# Reading an Interface: A Nanobody on a Charged Helix of a DUF433 Protein

An exposed phenylalanine, set among arginines and glutamates near the end of a long helix, is the landmark of this site. The target is a DUF433 domain-containing protein from an unclassified member of the Acidobacteriota, and the binder is a nanobody, a single antibody domain that reaches its target mainly through three loops, CDR1 to CDR3. Nothing here comes from a laboratory: the structures are modelled, and each effect is called from how a structure prediction model scores the interface.

Target sequence: MSQATTTVPLSTDEAGVLRVAGTRVSLDSVIYAFLEGATPEEIAQAFPTLDLAAIYSVLGYYLQNRAEVEQYLEQRKVEREELRKEIESRFNPQGLRERLLARKNI

Starting binder sequence: QVQLQESGGGLVQAGGSLRLSCAASGNTSSIEIMGWYRQAPGKEREFVAGIKDGRTAYADSVKGRFTISRDNAKNTVYLQMNSLKPEDTAVYYCAAVLERSPFSYWGQGTQVTVSS

Predicted structure:
């Protein structure tokens, strides 16, 4: 046997989001649950579509690649916050009106 | 011009699920962003969820319980609401913004009532 290799059960969707393969559960959800103190078994109960072996594999990958995974998660958080702000600003004519009224009071 | 029609509202027990649909018609190829807002009696209209180019964003109060999705072939956006709570009771509005437009388009709303 020359070398054992393992494949982490993660796939990238069309928007660049890493998900547990065969499911719609994001890497983000699994890692954040783990960081909040959930055991792999508790994560499996919370996300019934996830196989327990997949959860352990993903957490092992995270622990071996903390800097890269945490950078990915931080970028994802920034993108989600920017997206939320963009969406809310496009749908919030009250905010535009308030800014215009503030200019009149100056 | 875009017209939005919500459906799927109703009465549901706490802990239950409901799926809202919003069908878009008119200039649907120019729709950049779609989303859901809600307004409870005596409260301001608040953001629930939005979707742009397959990317989604959620209000903190619904994150993990609600899922927005869009079917481009049907020009329809959905809001799957799970683990519903009495505080989710509101009129739910579908909203859209077109490319190169500062204006938003809104549906007439659909009532969601969650009984304890």
């Amino acid at each position: 046997m020359s070398q054992a290799t393992t494949t982490v059960p993660l796939s990238t969707d069309e928007a660049g989001v890493l998900r547990v393969a065969g499911t719609r559960v994001s890497l983000d959800s699994v890692i954040y649950a783990f960081l909040e103190g959930a055991t792999p078994e508790e994560i499996a109960q919370a996300f019934p579509t996830l196989d327990l072996a997949a959860i352990y594999s993903v957490l092992g990958y995270y622990l071996q690649n903390r800097a890269e995974v945490e950078q990915y998660l931080e970028q994802r958080k920034v993108e989600r916050e920017e997206l939320r702000k963009e969406i809310e600003s496009r749908f919030n004519p009250q905010g535009l009106r308030e800014r215009l009224l503030a200019r009149k009071n100056i | 011009q875009v017209q939005l029609q919500e459906s799927g509202g109703g009465l549901v027990q706490a802990g239950g699920s409901l799926r809202l649909s919003c069908a878009a018609s008119g200039n649907t190829s120019s729709i950049e962003i779609m989303g859901w807002y809600r307004q409870a009696p005596g409260k301001e209209r608040e953001f629930v969820a939005g979707i742009k180019d397959g990317r989604t964003a959620y209000a903190d109060s619904v994150k993990g319980r609600f899922t927005i999705s869009r079917d481009n072939a049907k020009n329809t956006v959905y809001l799957q609401m799970n683990s519903l709570k009495p505080e989710d009771t509101a009129v739910y509005y579908c909203a859209a913004v077109l490319e190169r437009s500062p204006f938003s388009y809104w549906g007439q709303g659909t009532q969601v009532t969650v009984s304890s």

Residues are numbered sequentially along each chain, not by an antibody scheme. The landmark is target Phe91. In the starting model, binder Ile33, Tyr37, Ala95, Val97, Ser104 and Trp106 gather around it. CDR2 lies along the same helix near target Leu83, where binder Lys52 pairs with target Glu86. Binder Glu32 pairs with target Arg90, though it also sits near Glu86, a like charge. Each design below changes the running best, and a replacement is carried forward only if the predicted ranking improves.

## G54S

Gly54 is in CDR2 and has no steady contact with the target. This replacement adds a small polar side chain.

Variant G54S; predicted verdict: neutral for binding. The running best stays as it is. Ser54 finds no steady contact either, so a small change facing no partner plausibly has little to alter.

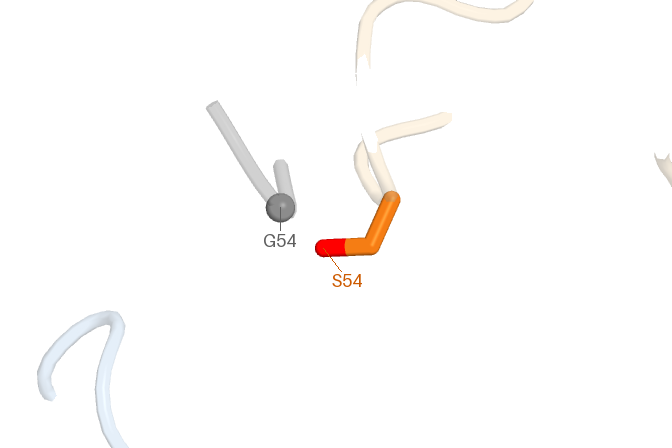
G54S in close-up, with the old side chain in gray, the new one in orange and any target residues in blue; here none is close enough to be drawn. Here and below, any dashes link polar atoms that lie close in one sampled model; the text goes by what most predictions agree on, which may be fewer bonds.

## G50Y

Gly50, also in CDR2, only grazes target Ile87. Tyrosine puts a large aromatic side chain in place of none at all.

Applied to this binder, G50Y is predicted to be detrimental to binding the target, and the running best is kept. The model does not settle on a placement for Tyr50, so the contacts cannot explain the result. One possibility is that this version of the interface has no ready space for so large a group.

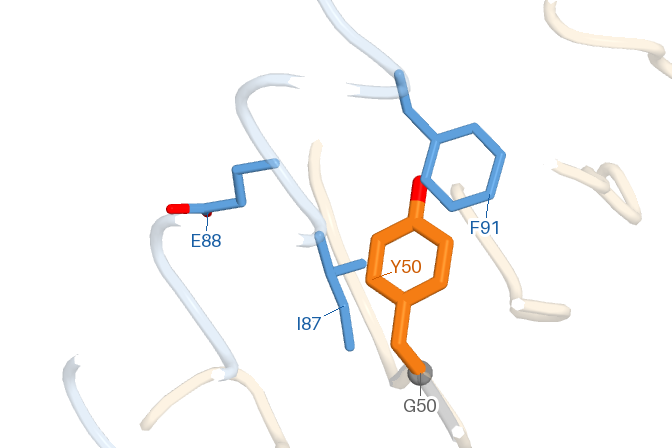
G50Y, with the variant laid onto the earlier design's pose, near target Ile87, Glu88 and Phe91.

## R55Y

Arg55 in CDR2 rests against target Leu83. The replacement trades a long, positively charged side chain for an aromatic one.

Honestly, the R55Y mutant looks like a step backward in the predictions, and Arg55 stays. Tyr55 has no reliable modelled position, so the cause is open. The loss of arginine's contact with Leu83 may contribute.

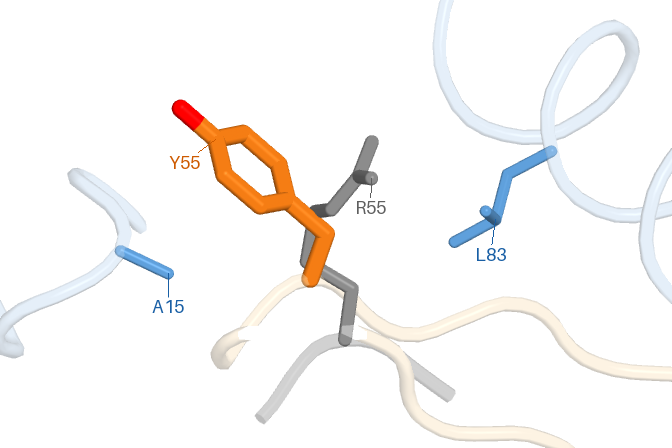
R55Y near target Ala15 and Leu83.

## Y58D

Tyr58, at the end of CDR2, just brushes target Arg84. Aspartate is smaller and negatively charged.

For Y58D, the predicted binding call is improved relative to the running best, so Asp58 is carried forward. It forms a salt bridge with target Arg80, and the likely reason is simple: a negative charge suits this positive stretch of helix. Other contacts appear nearby. Binder Lys63 lies against target Tyr32, the backbone of Gly64 hydrogen-bonds to target Ser29, and Asn82 meets target Phe47.

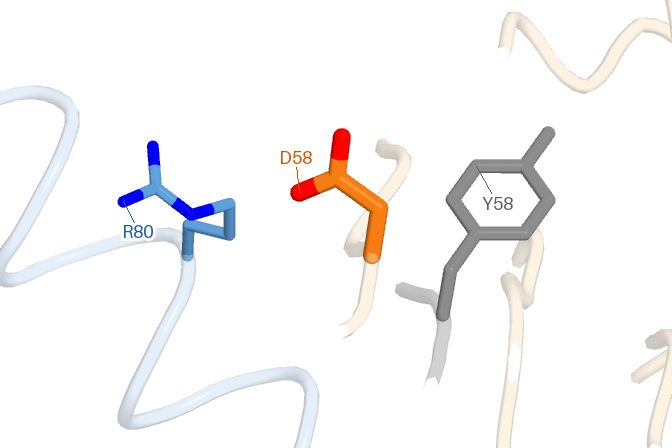
Y58D near target Arg80.

## A57I

Ala57 in CDR2 touches target Arg80, Leu83 and Arg84. Isoleucine keeps the position nonpolar but makes it bulkier.

Variant A57I; predicted verdict: destabilizing for binding. Alanine remains. Ile57 touches the same three residues, so its own contacts don't explain the drop, although Asn82 loses its contact with target Phe47. The added bulk may simply be a poor fit in a tight place.

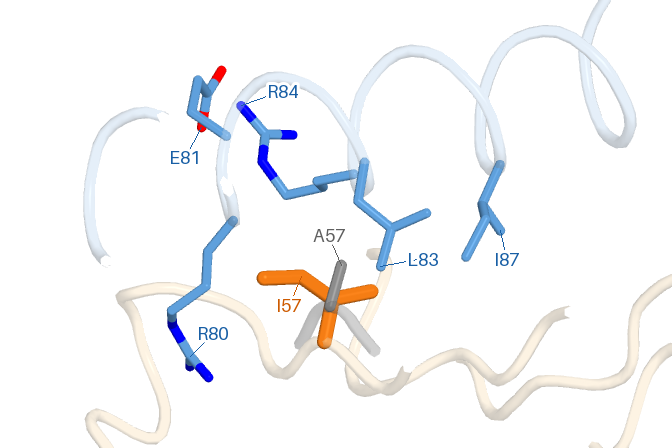
A57I near target Arg80, Glu81, Leu83, Arg84 and Ile87.

## P102R

Pro102 is in CDR3 and has no steady partner on the target. Arginine adds length and a positive charge.

Applied to this binder, P102R is predicted to be neutral for binding the target, and the running best is unchanged. Arg102 comes near target Arg99, a like charge, while binder Lys63 is no longer close to target Arg80. These two shifts may offset each other, though the contacts don't settle it.

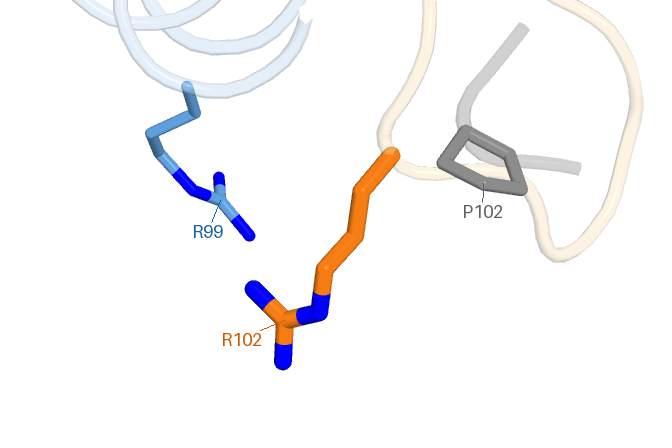
P102R near target Arg99.

## L98P

Leu98 in CDR3 reaches target Arg90 through a backbone hydrogen bond, not through its side chain. Proline changes the side chain and stiffens the loop.

Honestly, the L98P mutant looks like a wash in the predictions, so Leu98 stays. Pro98 keeps the backbone hydrogen bond to Arg90, which probably explains why so little changes.

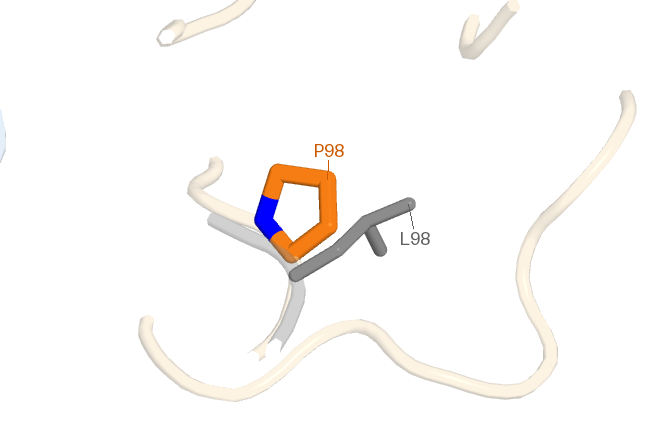
L98P, with no target residue close enough to be drawn.

## R55Y, with Asp58 in place

This replacement returns on a running best that now carries Asp58. Arg55 still rests against target Leu83.

For R55Y, the predicted binding call is again weakened relative to the running best, and Arg55 is kept. This time Tyr55 has a modelled position, against target Ala15 instead of Leu83. The backbone hydrogen bonds from Gly64 to target Ser29 and from Ser101 to target Arg90 also disappear. Losing the Leu83 contact is a plausible part of the cost.

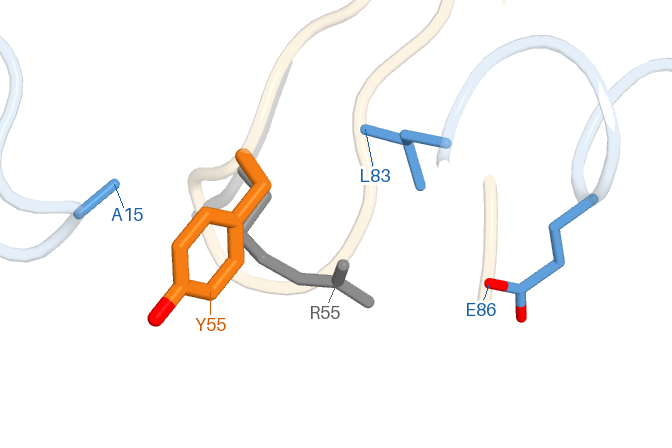
R55Y near target Ala15, Leu83 and Glu86.

## T56E

Thr56 in CDR2 makes only slight contact with target Leu83. Glutamate is longer and negatively charged.

Variant T56E; predicted verdict: stabilizing for binding. Glu56 joins the running best. It forms salt bridges with target Arg19 and Arg24, and opposite charges are the likely reason for the gain. Binder Lys63 also no longer sits close to target Arg80.

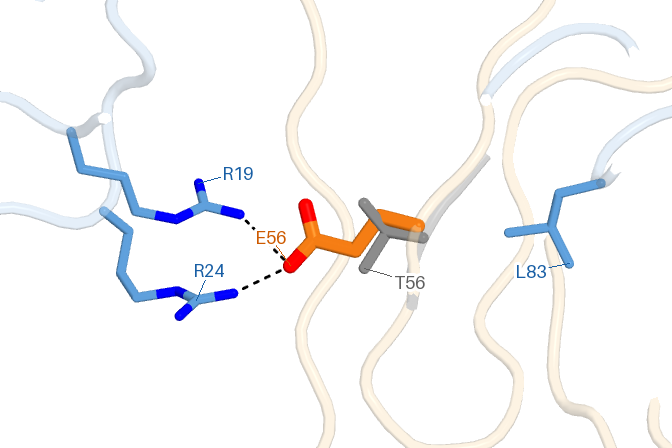
T56E near target Arg19, Arg24 and Leu83.

## G50Y, G54S and S104R

Three replacements arrive together. Gly50 grazes target Ile87, Gly54 grazes target Ala15, and Ser104 in CDR3 lies against target Phe91.

Applied to this binder, G50Y, G54S and S104R are together predicted to be beneficial for binding the target, and all three are carried forward. Tyr50 now rests against target Arg84, Ile87 and Glu88 and hydrogen-bonds to Glu88. Ser54 still makes only slight contact, with Glu14 and Ala15, and Arg104 stays against Phe91. Elsewhere, Arg55 gains a salt bridge with target Glu86 and Ala57 touches Arg80, while Ile33 and Tyr37 lose their contacts with Phe91. Tyrosine's mix of aromatic surface and polar group may suit its new neighbors, but the result belongs to the trio. G50Y alone is predicted to weaken the starting design.

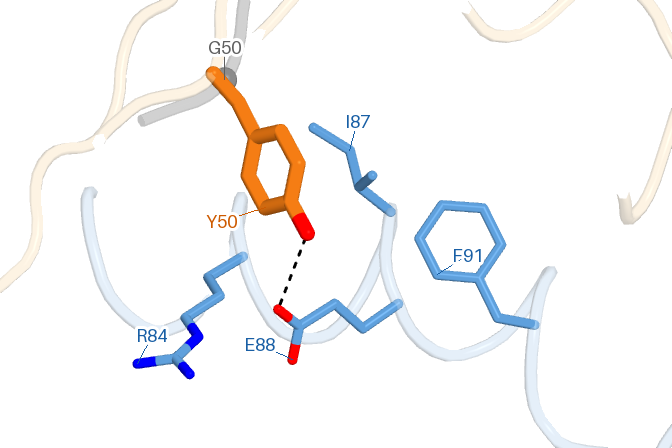
G50Y, from the design that also carries G54S and S104R, near target Arg84, Ile87, Glu88 and Phe91.

## P102R, on the new interface

Pro102 now has a partner, target Leu96, so the same replacement poses a new question.

Honestly, the P102R mutant looks like a wash in the predictions, and Pro102 stays. Arg102 lies against target Arg90 instead of Leu96. Binder Lys63 and Lys85 lose salt bridges with target Glu36, while Lys63 touches Tyr32 and the backbone of Ser101 hydrogen-bonds to Arg90. Gains and losses may roughly cancel.

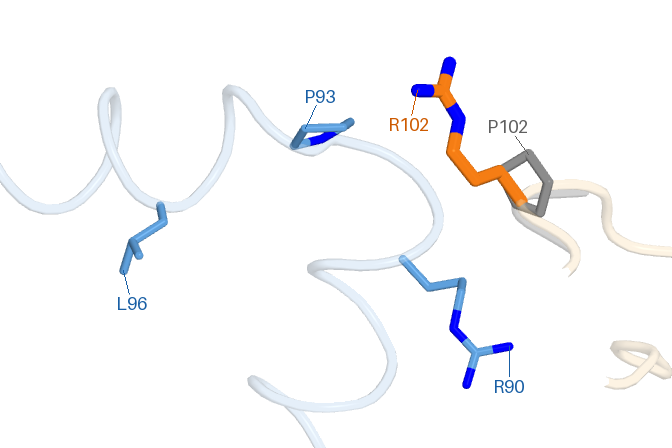
P102R near target Arg90, Pro93 and Leu96.

## E32D, E99S and P102R

Glu32 in CDR1 forms a salt bridge with target Arg90, Glu99 in CDR3 only grazes that same arginine, and Pro102 lies against target Leu96. All three change at once.

For E32D, E99S and P102R together, the predicted binding call is unchanged relative to the running best, which stays. Asp32 keeps the salt bridge, as its retained negative charge would suggest. Ser99 still only grazes Arg90, and Arg102 moves to it. Lys52 loses its salt bridge with target Glu86, and Lys63 trades its own with Glu36 for contact with Tyr32. Opposing effects could be hidden within the combination.

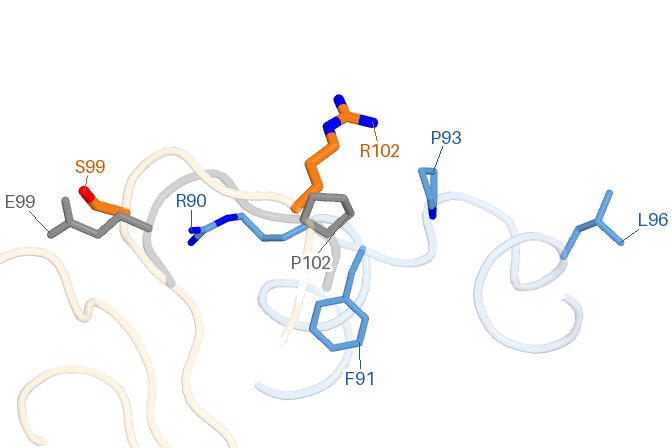
P102R and E99S, from the design that also carries E32D, near target Arg90, Phe91, Pro93 and Leu96.

## E99S

Here the Glu99 replacement stands alone. Glutamate grazes target Arg90 without forming a salt bridge.

Variant E99S; predicted verdict: neutral for binding. Glu99 remains. Ser99 makes the same slight contact, so there was probably little interaction to lose. Lys63 again swaps its salt bridge with target Glu36 for contact with Tyr32.

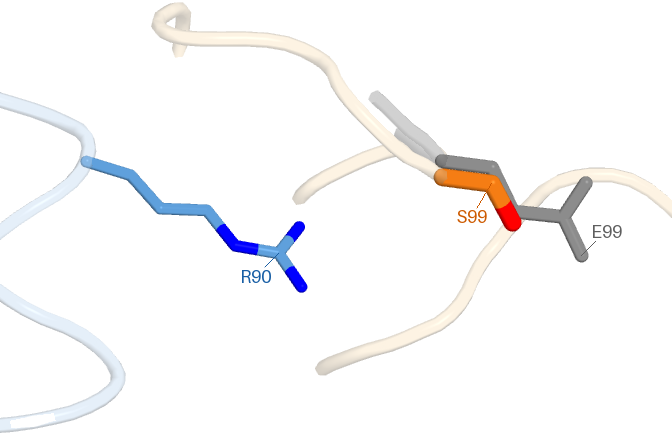
E99S near target Arg90.

## A57S

Ala57 touches target Arg80 and Leu83. Serine is nearly as small but polar.

Applied to this binder, A57S is predicted to be neutral for binding the target, and alanine stays. Ser57 keeps both contacts and adds a side-chain hydrogen bond to the backbone of Arg80. Its small size probably lets it fit, but the extra bond brings no predicted gain.

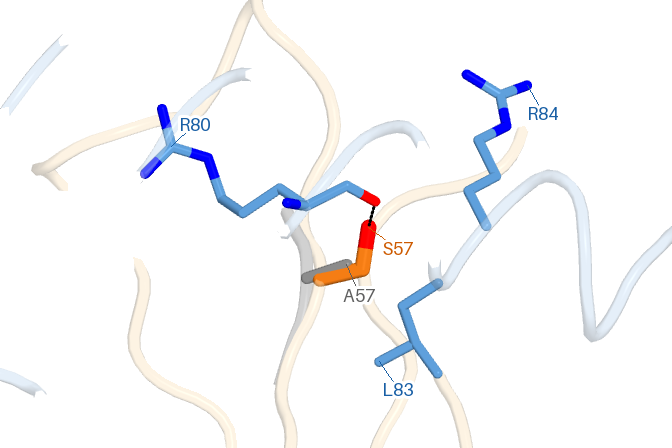
A57S near target Arg80, Leu83 and Arg84.

## R55V

Arg55 now does two jobs, resting against target Leu83 and forming a salt bridge with target Glu86. Valine is short and uncharged.

Honestly, the R55V mutant looks like a large step backward in the predictions, and Arg55 stays. Val55 has no dependable modelled position. Still, valine cannot form the salt bridge with Glu86, and that loss is a likely contributor.

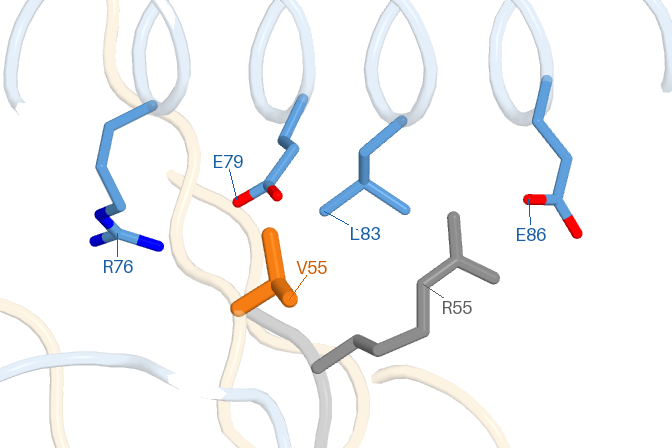
R55V near target Arg76, Glu79, Leu83 and Glu86.

## S54D

Ser54 makes slight contact with target Glu14 and Ala15. Aspartate introduces a negative charge.

For S54D, the predicted binding call is weakened relative to the running best, so Ser54 stays. Asp54 sits close to Glu14, and repulsion between like charges is the natural inference.

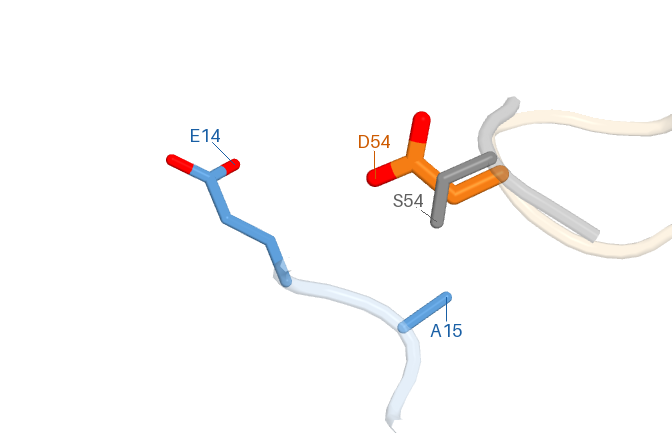
S54D near target Glu14 and Ala15.

## Y50M

Tyr50 rests against target Arg84, Ile87 and Glu88 and hydrogen-bonds to Glu88. Methionine is also sizeable, but it is neither aromatic nor able to replace the hydroxyl group.

Variant Y50M; predicted verdict: strongly destabilizing for binding. Tyrosine stays. Met50 touches Leu83 and Ile87 but loses Arg84 and Glu88, so greasy contact alone seems a poor substitute here. Lys63 and Lys85 also lose their salt bridges with target Glu36, which may add to the cost.

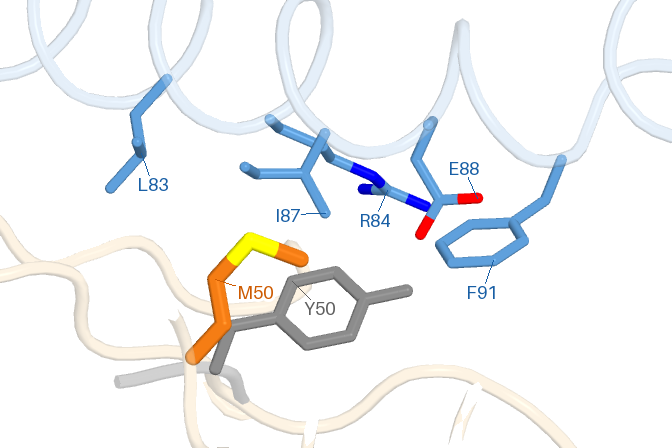
Y50M near target Leu83, Arg84, Ile87, Glu88 and Phe91.

## Y50G, E56I and L98I

Three positions change together. Tyr50 has the contacts just described, Glu56 forms a salt bridge with target Arg19, and Leu98 only grazes target Arg90.

Applied to this binder, Y50G, E56I and L98I are together predicted to be highly detrimental to binding the target, and none is kept. Gly50 and Ile56 make only slight contacts, and Ile98 grazes Arg90 as leucine did. Losing both tyrosine's contacts and glutamate's charge plausibly matters, but the shares cannot be separated.

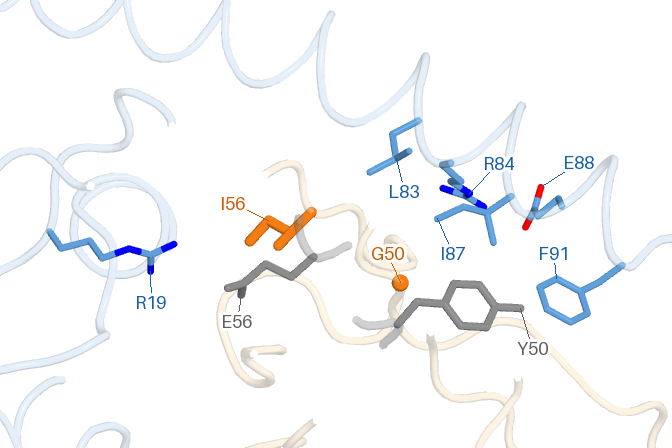
Y50G and E56I, from the design that also carries L98I, near target Arg19, Leu83, Arg84, Ile87, Glu88 and Phe91.

## A57E

Ala57 touches target Arg80 and Leu83. Glutamate brings length and a negative charge close to arginines.

Honestly, the A57E mutant looks like a large step backward in the predictions, and alanine stays. The model gives no settled placement for Glu57, so the contacts don't show why. Size may outweigh any attraction to the arginines.

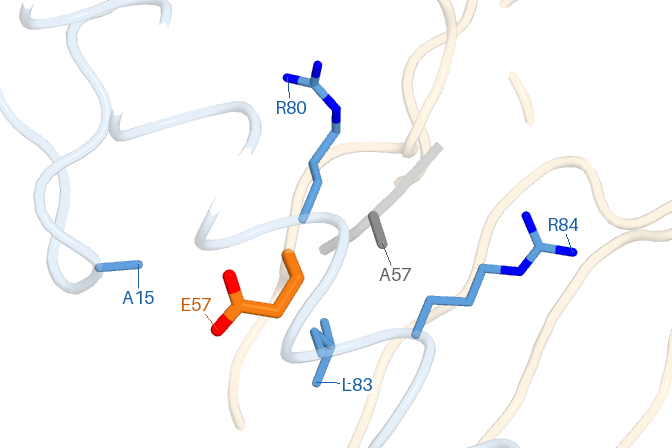
A57E, with the variant laid onto the earlier design's pose, near target Ala15, Arg80, Leu83 and Arg84.

## The overall best design

The overall best is the running best that emerged from the G50Y, G54S and S104R design. It also carries Y58D and T56E, and it is predicted to rank far better than the start. Its modelled interface is only moderately confident.

Final binder sequence: QVQLQESGGGLVQAGGSLRLSCAASGNTSSIEIMGWYRQAPGKEREFVAYIKDSREADADSVKGRFTISRDNAKNTVYLQMNSLKPEDTAVYYCAAVLERSPFRYWGQGTQVTVSS

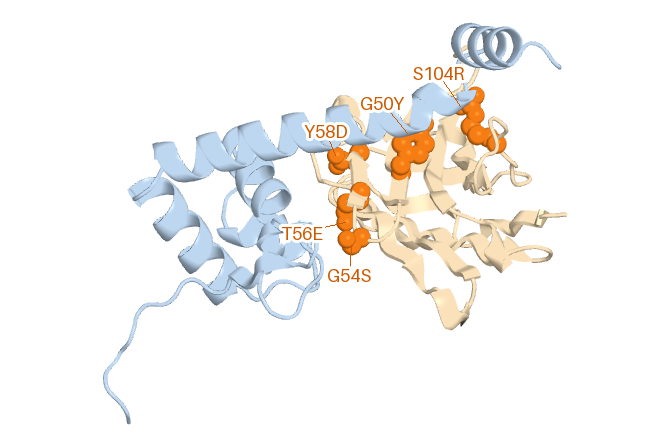
The whole final complex, with the target in pale blue, the binder in pale orange, and the side chains that differ from the start as orange spheres.

## What this target wants from a binder

The predictions favor a CDR2 whose charges complement the target's. Position 58 favors aspartate over tyrosine, opposite target Arg80, and position 56 favors glutamate over threonine, near target Arg19. Position 55 favors arginine, which can reach both Leu83 and Glu86; tyrosine and valine both fare worse there.

Charge must match its exact surroundings. Aspartate at position 54, near target Glu14, is disfavored, while glycine and serine rank alike in the one test that isolates them. Position 57 favors a small side chain: alanine and serine rank about the same, while isoleucine and glutamate do worse.

Position 50 depends on context. Tyrosine is disfavored in the starting design, yet it belongs to the improved trio, and methionine is much worse once tyrosine is settled beside Arg84, Ile87 and Glu88. How much of the trio's gain belongs to Tyr50, and how much to Arg104 beside Phe91, remains unresolved.

CDR3 positions 98, 99 and 102 tolerate the single replacements tried, so they offer little predicted leverage. At position 32, a negative charge facing target Arg90 looks worth keeping, though aspartate was tried there only in combination. For a new binder, the predictions favor matching the helix's alternating charges, keeping position 57 small, and avoiding negative charge near Glu14.